# Minibinder design against a glutamyl-tRNA amidotransferase

The target is a Bacteroidota protein annotated as a glutamyl-tRNA amidotransferase, possibly a single domain of it. The site is a largely helical surface with an adjoining loop, where hydrophobic side chains lie among charged ones.

Target sequence: MSLEERINNDIKAAMMAKEKVRLEALRAIKSAILLAKTDGEHKDSLSAEVEMKILQKQYKQRKDAADQYISAGRQELADKELEEAKFIEEYLPKMMSDEELTAELKKIIEQVGAKAPSDMGKVMGVATKALAGKADGKAISEKVKSLLA

Starting binder, 92 residues: MFPFEKILKKLEEILKELKEIKKSGKNDEKARKKKKKLRKKLRKLVKQFIKLFNEIYKEIPDDLKEMIKLFEKDNKIVQIIQKILKIFKEIQ

Structure prediction before any mutation:
Amino acid sequence: MSLEERINNDIKAAMMAKEKVRLEALRAIKSAILLAKTDGEHKDSLSAEVEMKILQKQYKQRKDAADQYISAGRQELADKELEEAKFIEEYLPKMMSDEELTAELKKIIEQVGAKAPSDMGKVMGVATKALAGKADGKAISEKVKSLLA
Amino acid sequence: MFPFEKILKKLEEILKELKEIKKSGKNDEKARKKKKKLRKKLRKLVKQFIKLFNEIYKEIPDDLKEMIKLFEKDNKIVQIIQKILKIFKEIQ
């Protein structure tokens, strides 16, 4: 089931259940996807990578807004933003924990025969491809550097 | 209802113009300029559609028939936009 089909089905369910905050989050995702499709740079179709970036942006916007409301003493508005962020997070792939990332990177290091910091490029080439969407590129590079030290 | 019917009519006009370009097979400067203008119109209409329906969804109808009608109107707009985008891809 495509992300768009899943979102559309979940909008219908949220409407029927009168889940207003969930509906607002889902509508925002649908709107962002639709707008991105009208952008000529995306060749009128969206890759899974672009869909992921859209979801991550929607999530980050709510987290940032919540932080701003908290600093302004507007906790009730922050709680709404955080609730929307939780609904958006349901569509993000489960990100690896630090322990999971370490374990996978150790496997990749062993797989490519890397033994020293000079092998970092070899490891990064495999790791960024294998772990795309499951771990942040900065987190990958920092952990590989640590593991090869 | 001004915003919904106006948006729908303008989207149907874009679809018609794109079908004419596809049928002609032309990809000269005039055709490319018109495709660019139509894409800009589409993006503007998509923004108007999003704004309109975000306002409508602030007050979810209590009645099941009205909820279904609202969802059907939303889907109708999305479907014509998807047809337009498909033709853009085909004549790219």

The binder initially uses its second and third helices to cover target M15, L23, L34, L35 and T38, with salt bridges to target residues including R27, K30 and D44. All structures and binding effects here are computed rather than measured, and may be mistaken. Each candidate makes swaps in the running best, which begins as the starting binder.

## 1. Y57→L, F71→V and I81→L

This candidate is predicted to diminish binding sharply. In helix 2, binder Y57 spans target M15, L23 and R27, while the shorter leucine no longer reaches M15. In helix 3, V71 keeps the contacts with target K12 and M15, but L81 only grazes target L34. Binder D74 also loses its salt bridge to target R27. Thinner hydrophobic coverage may explain the result, and the starting binder stays.

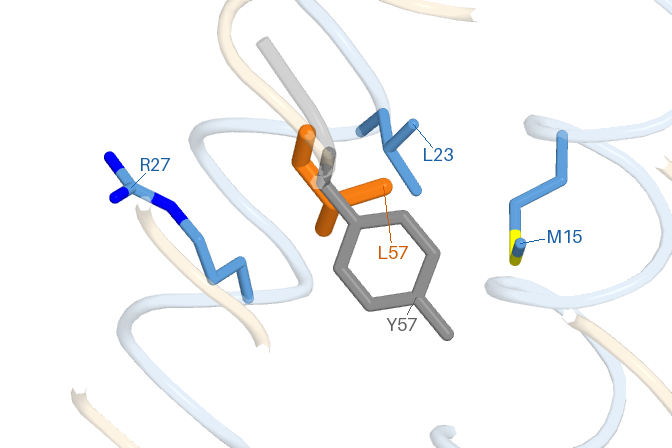
Y57→L beside target M15, L23 and R27, with the old side chain in gray, the new one in orange and target residues in blue. Here and below, any dashes link polar atoms that lie close in one sampled model; some don't hold up in repeat predictions, and the text doesn't count them.

## 2. K58→R and D74→L

The pair is predicted to destabilize the complex severely, and no reliable binding pose emerges. Binder K58 only brushes target K20, whereas D74 pairs with target R27 and K30. Leucine may leave those positive charges without a nearby partner, but that cannot be checked without a pose. Neither swap is kept.

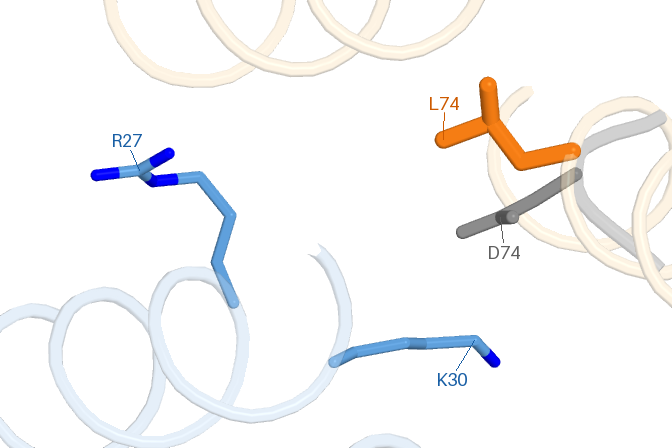
D74→L with target R27 and K30.

## 3. L85→A and Q92→E

These swaps are computed to be unfavorable. Binder L85, in helix 3, rests against target K37, whose long aliphatic stem suits a hydrophobic neighbor. Alanine hardly reaches it. At the binder's C-terminus, E92 loses the faint contact Q92 has with target K43 and D44, and the salt bridge from binder D74 to target R27 also goes. The running best is unchanged.

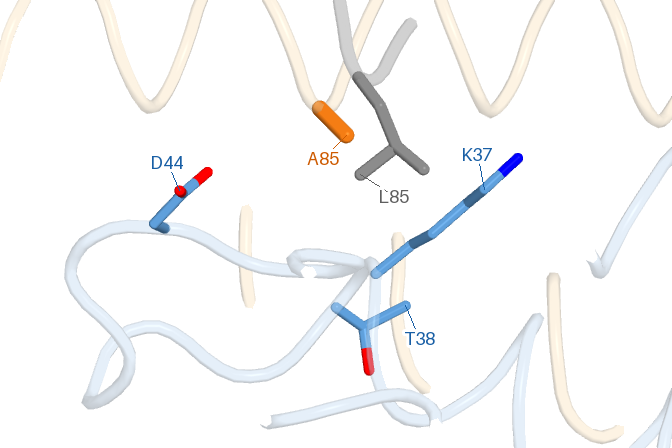
L85→A near target K37, T38 and D44.

## 4. F71→L, L85→F and F88→Y

Together these are predicted to diminish binding. Binder L71 still meets target K12 and M15, and F85 adds target T38 to its contact with K37. Y88 loses a marginal contact with target D44. The local changes do not clearly explain the outcome, though elsewhere binder V46 leaves target L35 and binder D74 separates from target R27. The candidate is set aside.

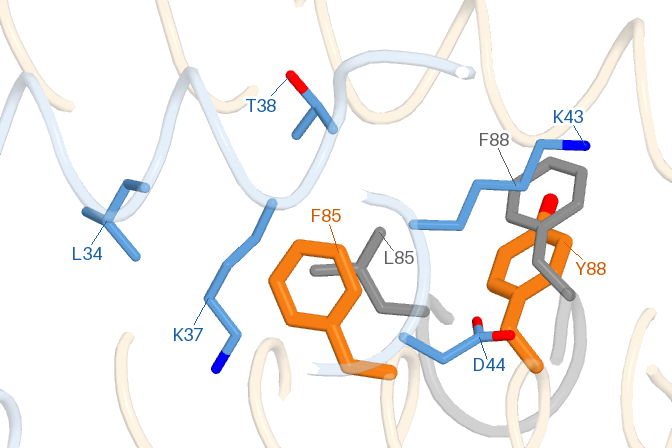
L85→F and F88→Y with target L34, K37, T38, K43 and D44.

## 5. R39→A and F71→E

This combination is predicted to stabilize the complex. In helix 2, A39 gives up arginine's salt bridge to target D44 and touches target H42. Binder E71 retains contact with target M15 and forms a salt bridge to target R27, plausibly suiting a spot where hydrophobic and basic surfaces meet.

The pose shifts: binder L64 reaches target M15, binder Q82 hydrogen-bonds to target K37, and binder Y57 leaves target M15 and R27. Credit cannot be divided between the swaps, and both enter the new running best.

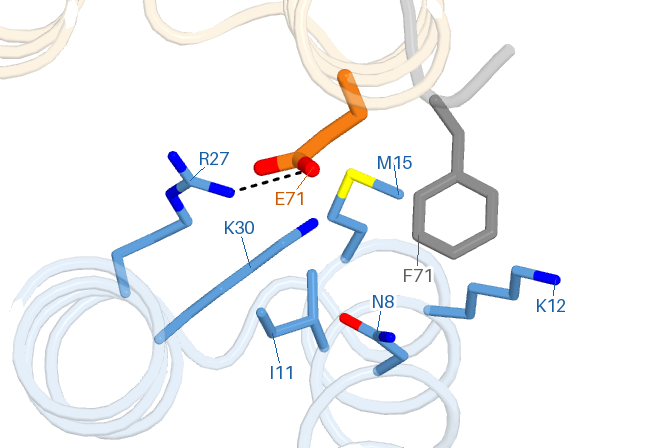
F71→E among target N8, I11, K12, M15, R27 and K30.

## 6. P61→Q and Q82→K

A severe loss of binding is predicted, and the candidate has no dependable pose. Binder Q82 hydrogen-bonds to target K37 and the backbone of D44, so lysine could bring like charges together. Binder P61 has no lasting target contact, but proline may stiffen the loop between helices 2 and 3. The cause is unresolved, and both swaps are dropped.

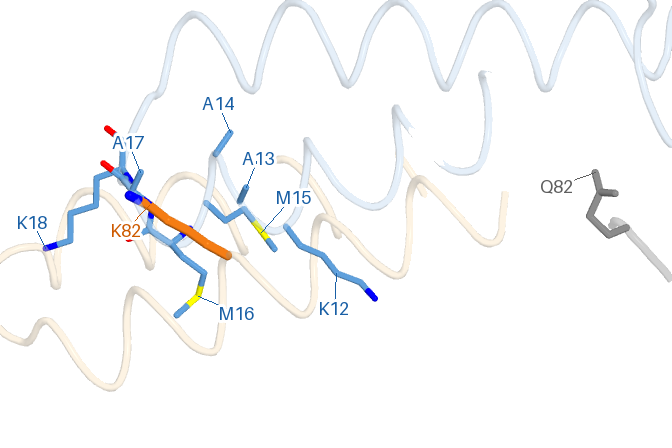
Q82→K, with the variant laid onto the earlier design's pose and target residues K12 through K18 drawn.

## 7. Y57→G, L64→M and I68→Y

The three swaps are predicted to destabilize the complex. Glycine removes the ring that binder Y57 lays against target L23 and E24, and it also tends to loosen helices. Binder M64 keeps target M16 but loses M15, while Y68 only skims those methionines. Farther away, binder R43 loses its hydrogen bonds to target T38 and the L35 backbone. Both ends of the interface appear to suffer, and the running best stands.

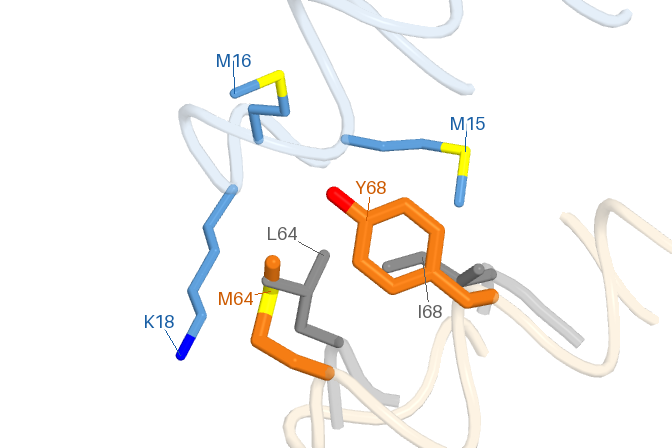
L64→M and I68→Y near target M15, M16 and K18.

## 8. F53→D, K58→R and D74→V

This set is predicted to boost binding. In helix 2, binder F53 simply lies against target R27, whereas aspartate makes a salt bridge and a backbone hydrogen bond with it. Binder N54 and Y57 now engage R27 too, as E71 releases it. V74 surrenders its predecessor's salt bridges and only grazes target K30, while binder V78 gains contact with target L34. R58 makes no persistent contact.

Helix 2 seems to take over the pairing with target R27, which may make D74 dispensable here, unlike in candidate 2. No swap is isolated, and all three pass into the running best.

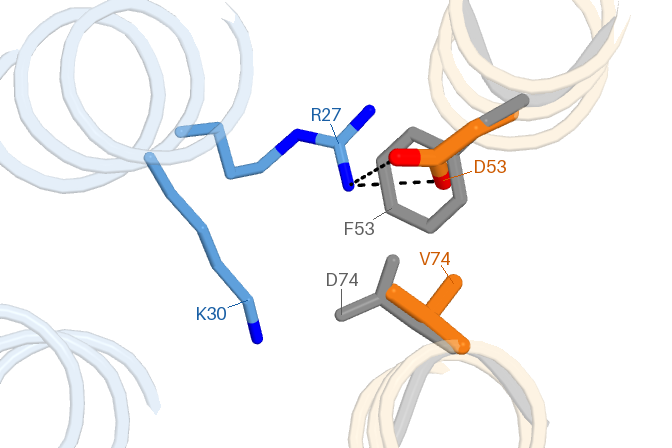
F53→D and D74→V with target R27 and K30.

## 9. L42→V, V78→A and L85→M

The computed effect is strongly unfavorable. Shortening binder L42 nearly removes its contact with target T38, and shortening V78 does the same at target L34. M85 keeps target K37, K43 and D44 and adds T38, but binder N54 loses its hydrogen bond to target R27. Gaps left by the smaller side chains are a likely cause. None of these swaps is retained.

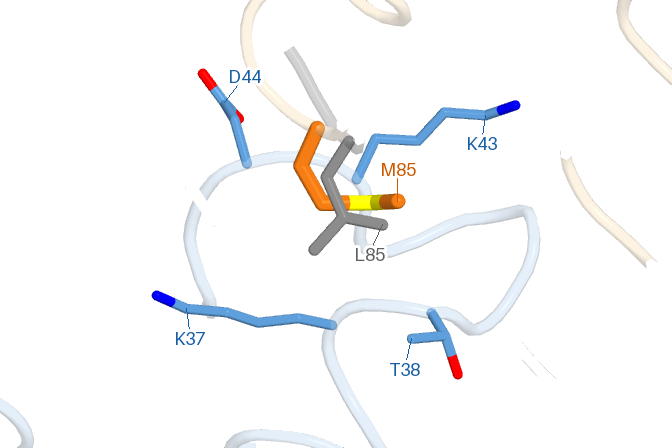
L85→M beside target K37, T38, K43 and D44.

## 10. I68→F and Q82→K

Predicted binding is essentially unchanged. Binder F68 makes fuller contact with target M15 than isoleucine does. K82 trades glutamine's hydrogen bonds for a salt bridge to target E4, while sitting close to the positive charge of target K37. Gains and losses may cancel, and the running best stays. Lysine's tolerance here casts suspicion on P61→Q in candidate 6, although the backgrounds differ.

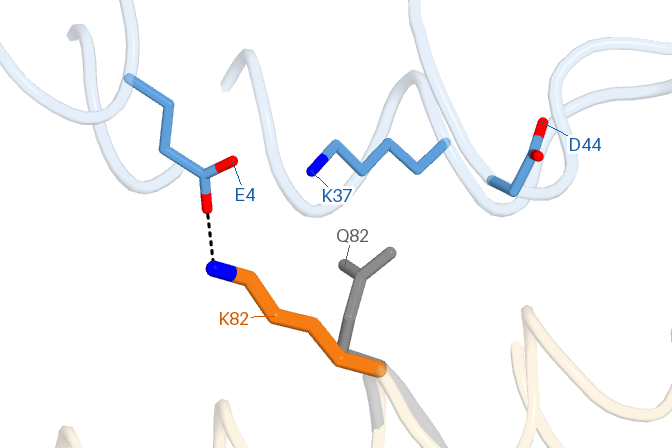
Q82→K with target E4, K37 and D44.

## 11. D53→E, I68→M and K86→E

These changes are predicted to diminish binding. Binder E53 preserves the salt bridge to target R27 but loses the backbone hydrogen bond, suggesting that aspartate's shorter reach fits better. M68 remains marginal at target M15, and E86 puts a negative charge near target D44. Binder Y57 also leaves target L23 and E24. The swaps are discarded.

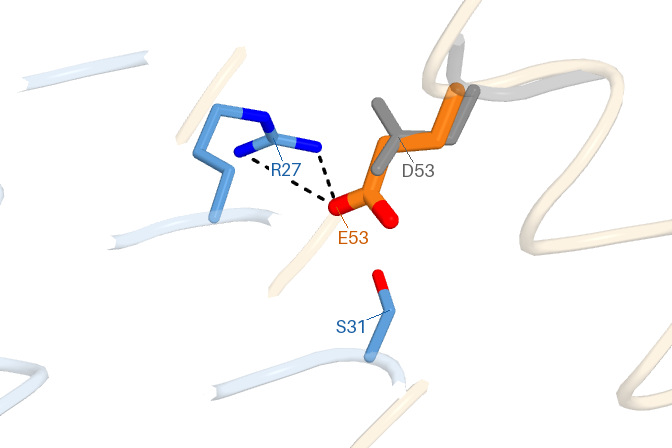
D53→E beside target R27 and S31.

## 12. Y57→F, M67→L and Q92→D

The complex is predicted to be destabilized. Without the hydroxyl, binder F57 keeps target R27 but loses L23 and E24. The hydrogen bonds from binder D53 and N54 to target R27 disappear as well. L67 still meets target M15, and D92 has no stable contact. Tyrosine may help seat this part of helix 2, and the running best keeps all three existing residues.

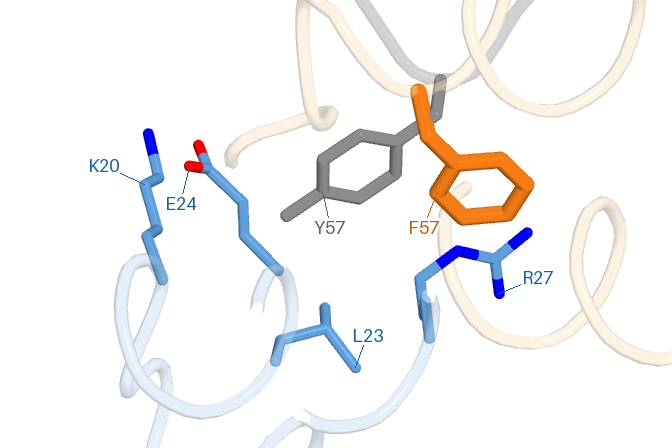
Y57→F with target K20, L23, E24 and R27.

## 13. F49→V and L85→K

This pair is predicted to destabilize the complex substantially. In helix 2, valine loses the contact binder F49 makes with target L34. K85 hydrogen-bonds to the backbone of target T38 but abandons leucine's packing against target K37, K43 and D44. The pose moves, pulling binder L42 off target T38 and binder R43 off target L35. Lost hydrophobic support probably contributes, and neither swap survives.

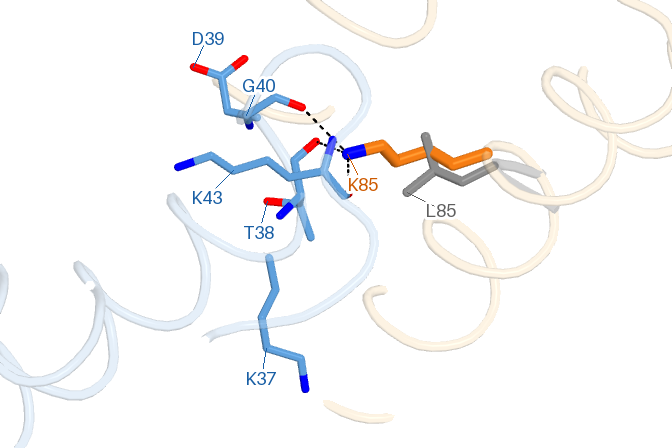
L85→K near target K37, T38, D39, G40 and K43, with the old binder laid onto the new pose.

## 14. E55→K and I68→F

The computed effect is about neutral. Binder position 55, in helix 2, has no regular target contact with either charge. F68 settles against target M15 and M16, but as in candidate 10, the added contact brings no clear predicted benefit. The running best remains in place.

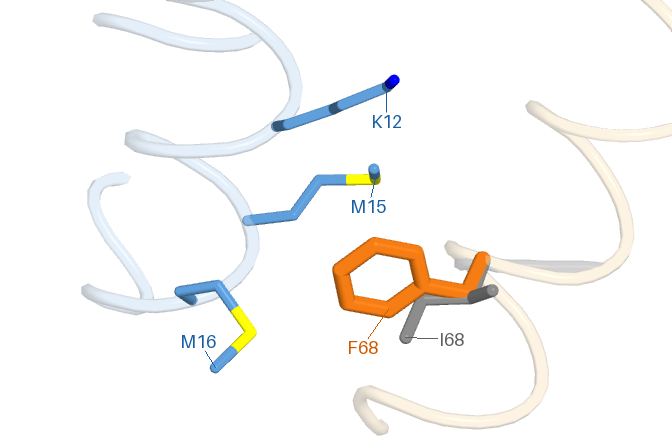
I68→F near target K12, M15 and M16.

## 15. N75→T, I81→M and Q92→E

These swaps are predicted to diminish binding greatly. In helix 3, threonine loses the hydrogen bond from binder N75 to target K30. M81 still contacts target L34, and E92 stays unengaged. Binder E71 regains its salt bridge to target R27, while D53 and N54 lose their hydrogen bonds to it. Disruption of this polar network is a plausible cause, and the swaps are not carried forward.

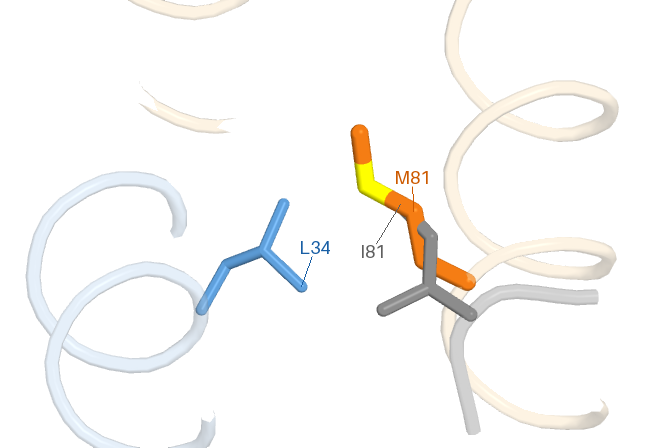
I81→M against target L34.

## What the target favors

The overall best is candidate 8, which carries R39→A, F53→D, K58→R, F71→E and D74→V. It is predicted to bind better than the starting binder, with a confidently modelled interface.

Final binder: MFPFEKILKKLEEILKELKEIKKSGKNDEKARKKKKKLAKKLRKLVKQFIKLDNEIYREIPDDLKEMIKLEEKVNKIVQIIQKILKIFKEIQ

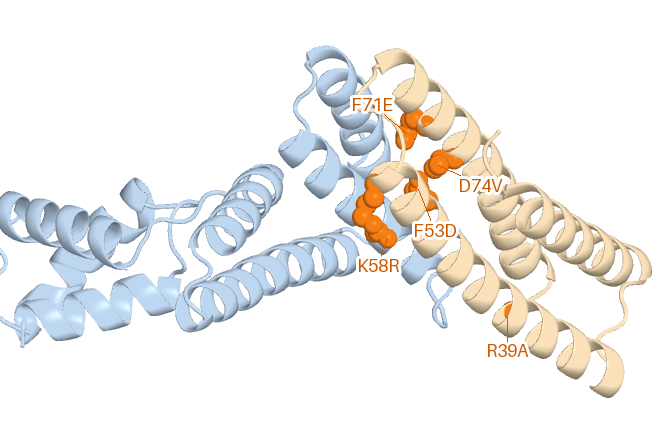
The final complex, with the target in pale blue, the binder in pale orange and side chains that differ from the start as orange spheres.

The predictions favor full hydrophobic coverage of target L34, L35 and T38, supplied by binder L42, V46, F49, V78 and I81, with binder R43 adding hydrogen bonds. Binder L64 and M67 cover target M15. Tyrosine at binder 57, over target L23, E24 and R27, and leucine at 85, against target K37, also appear preferred: every candidate replacing either fares worse, though always alongside other swaps.

The target's basic residues favor well-placed acids and amides. Binder D53 and N54 hold target R27, E71 and N75 hold target K30, and Q82 meets target K37, though that last contact seems replaceable. Binder K89 pairs with target D44.

The predictions argue against shrinking the hydrophobic side chains around target L34 and T38, disturbing the hydrogen bonds to target R27 and K30, or placing an acid beside target D44. More tentatively, they favor keeping binder P61, and they show little gain from extra bulk at binder 68.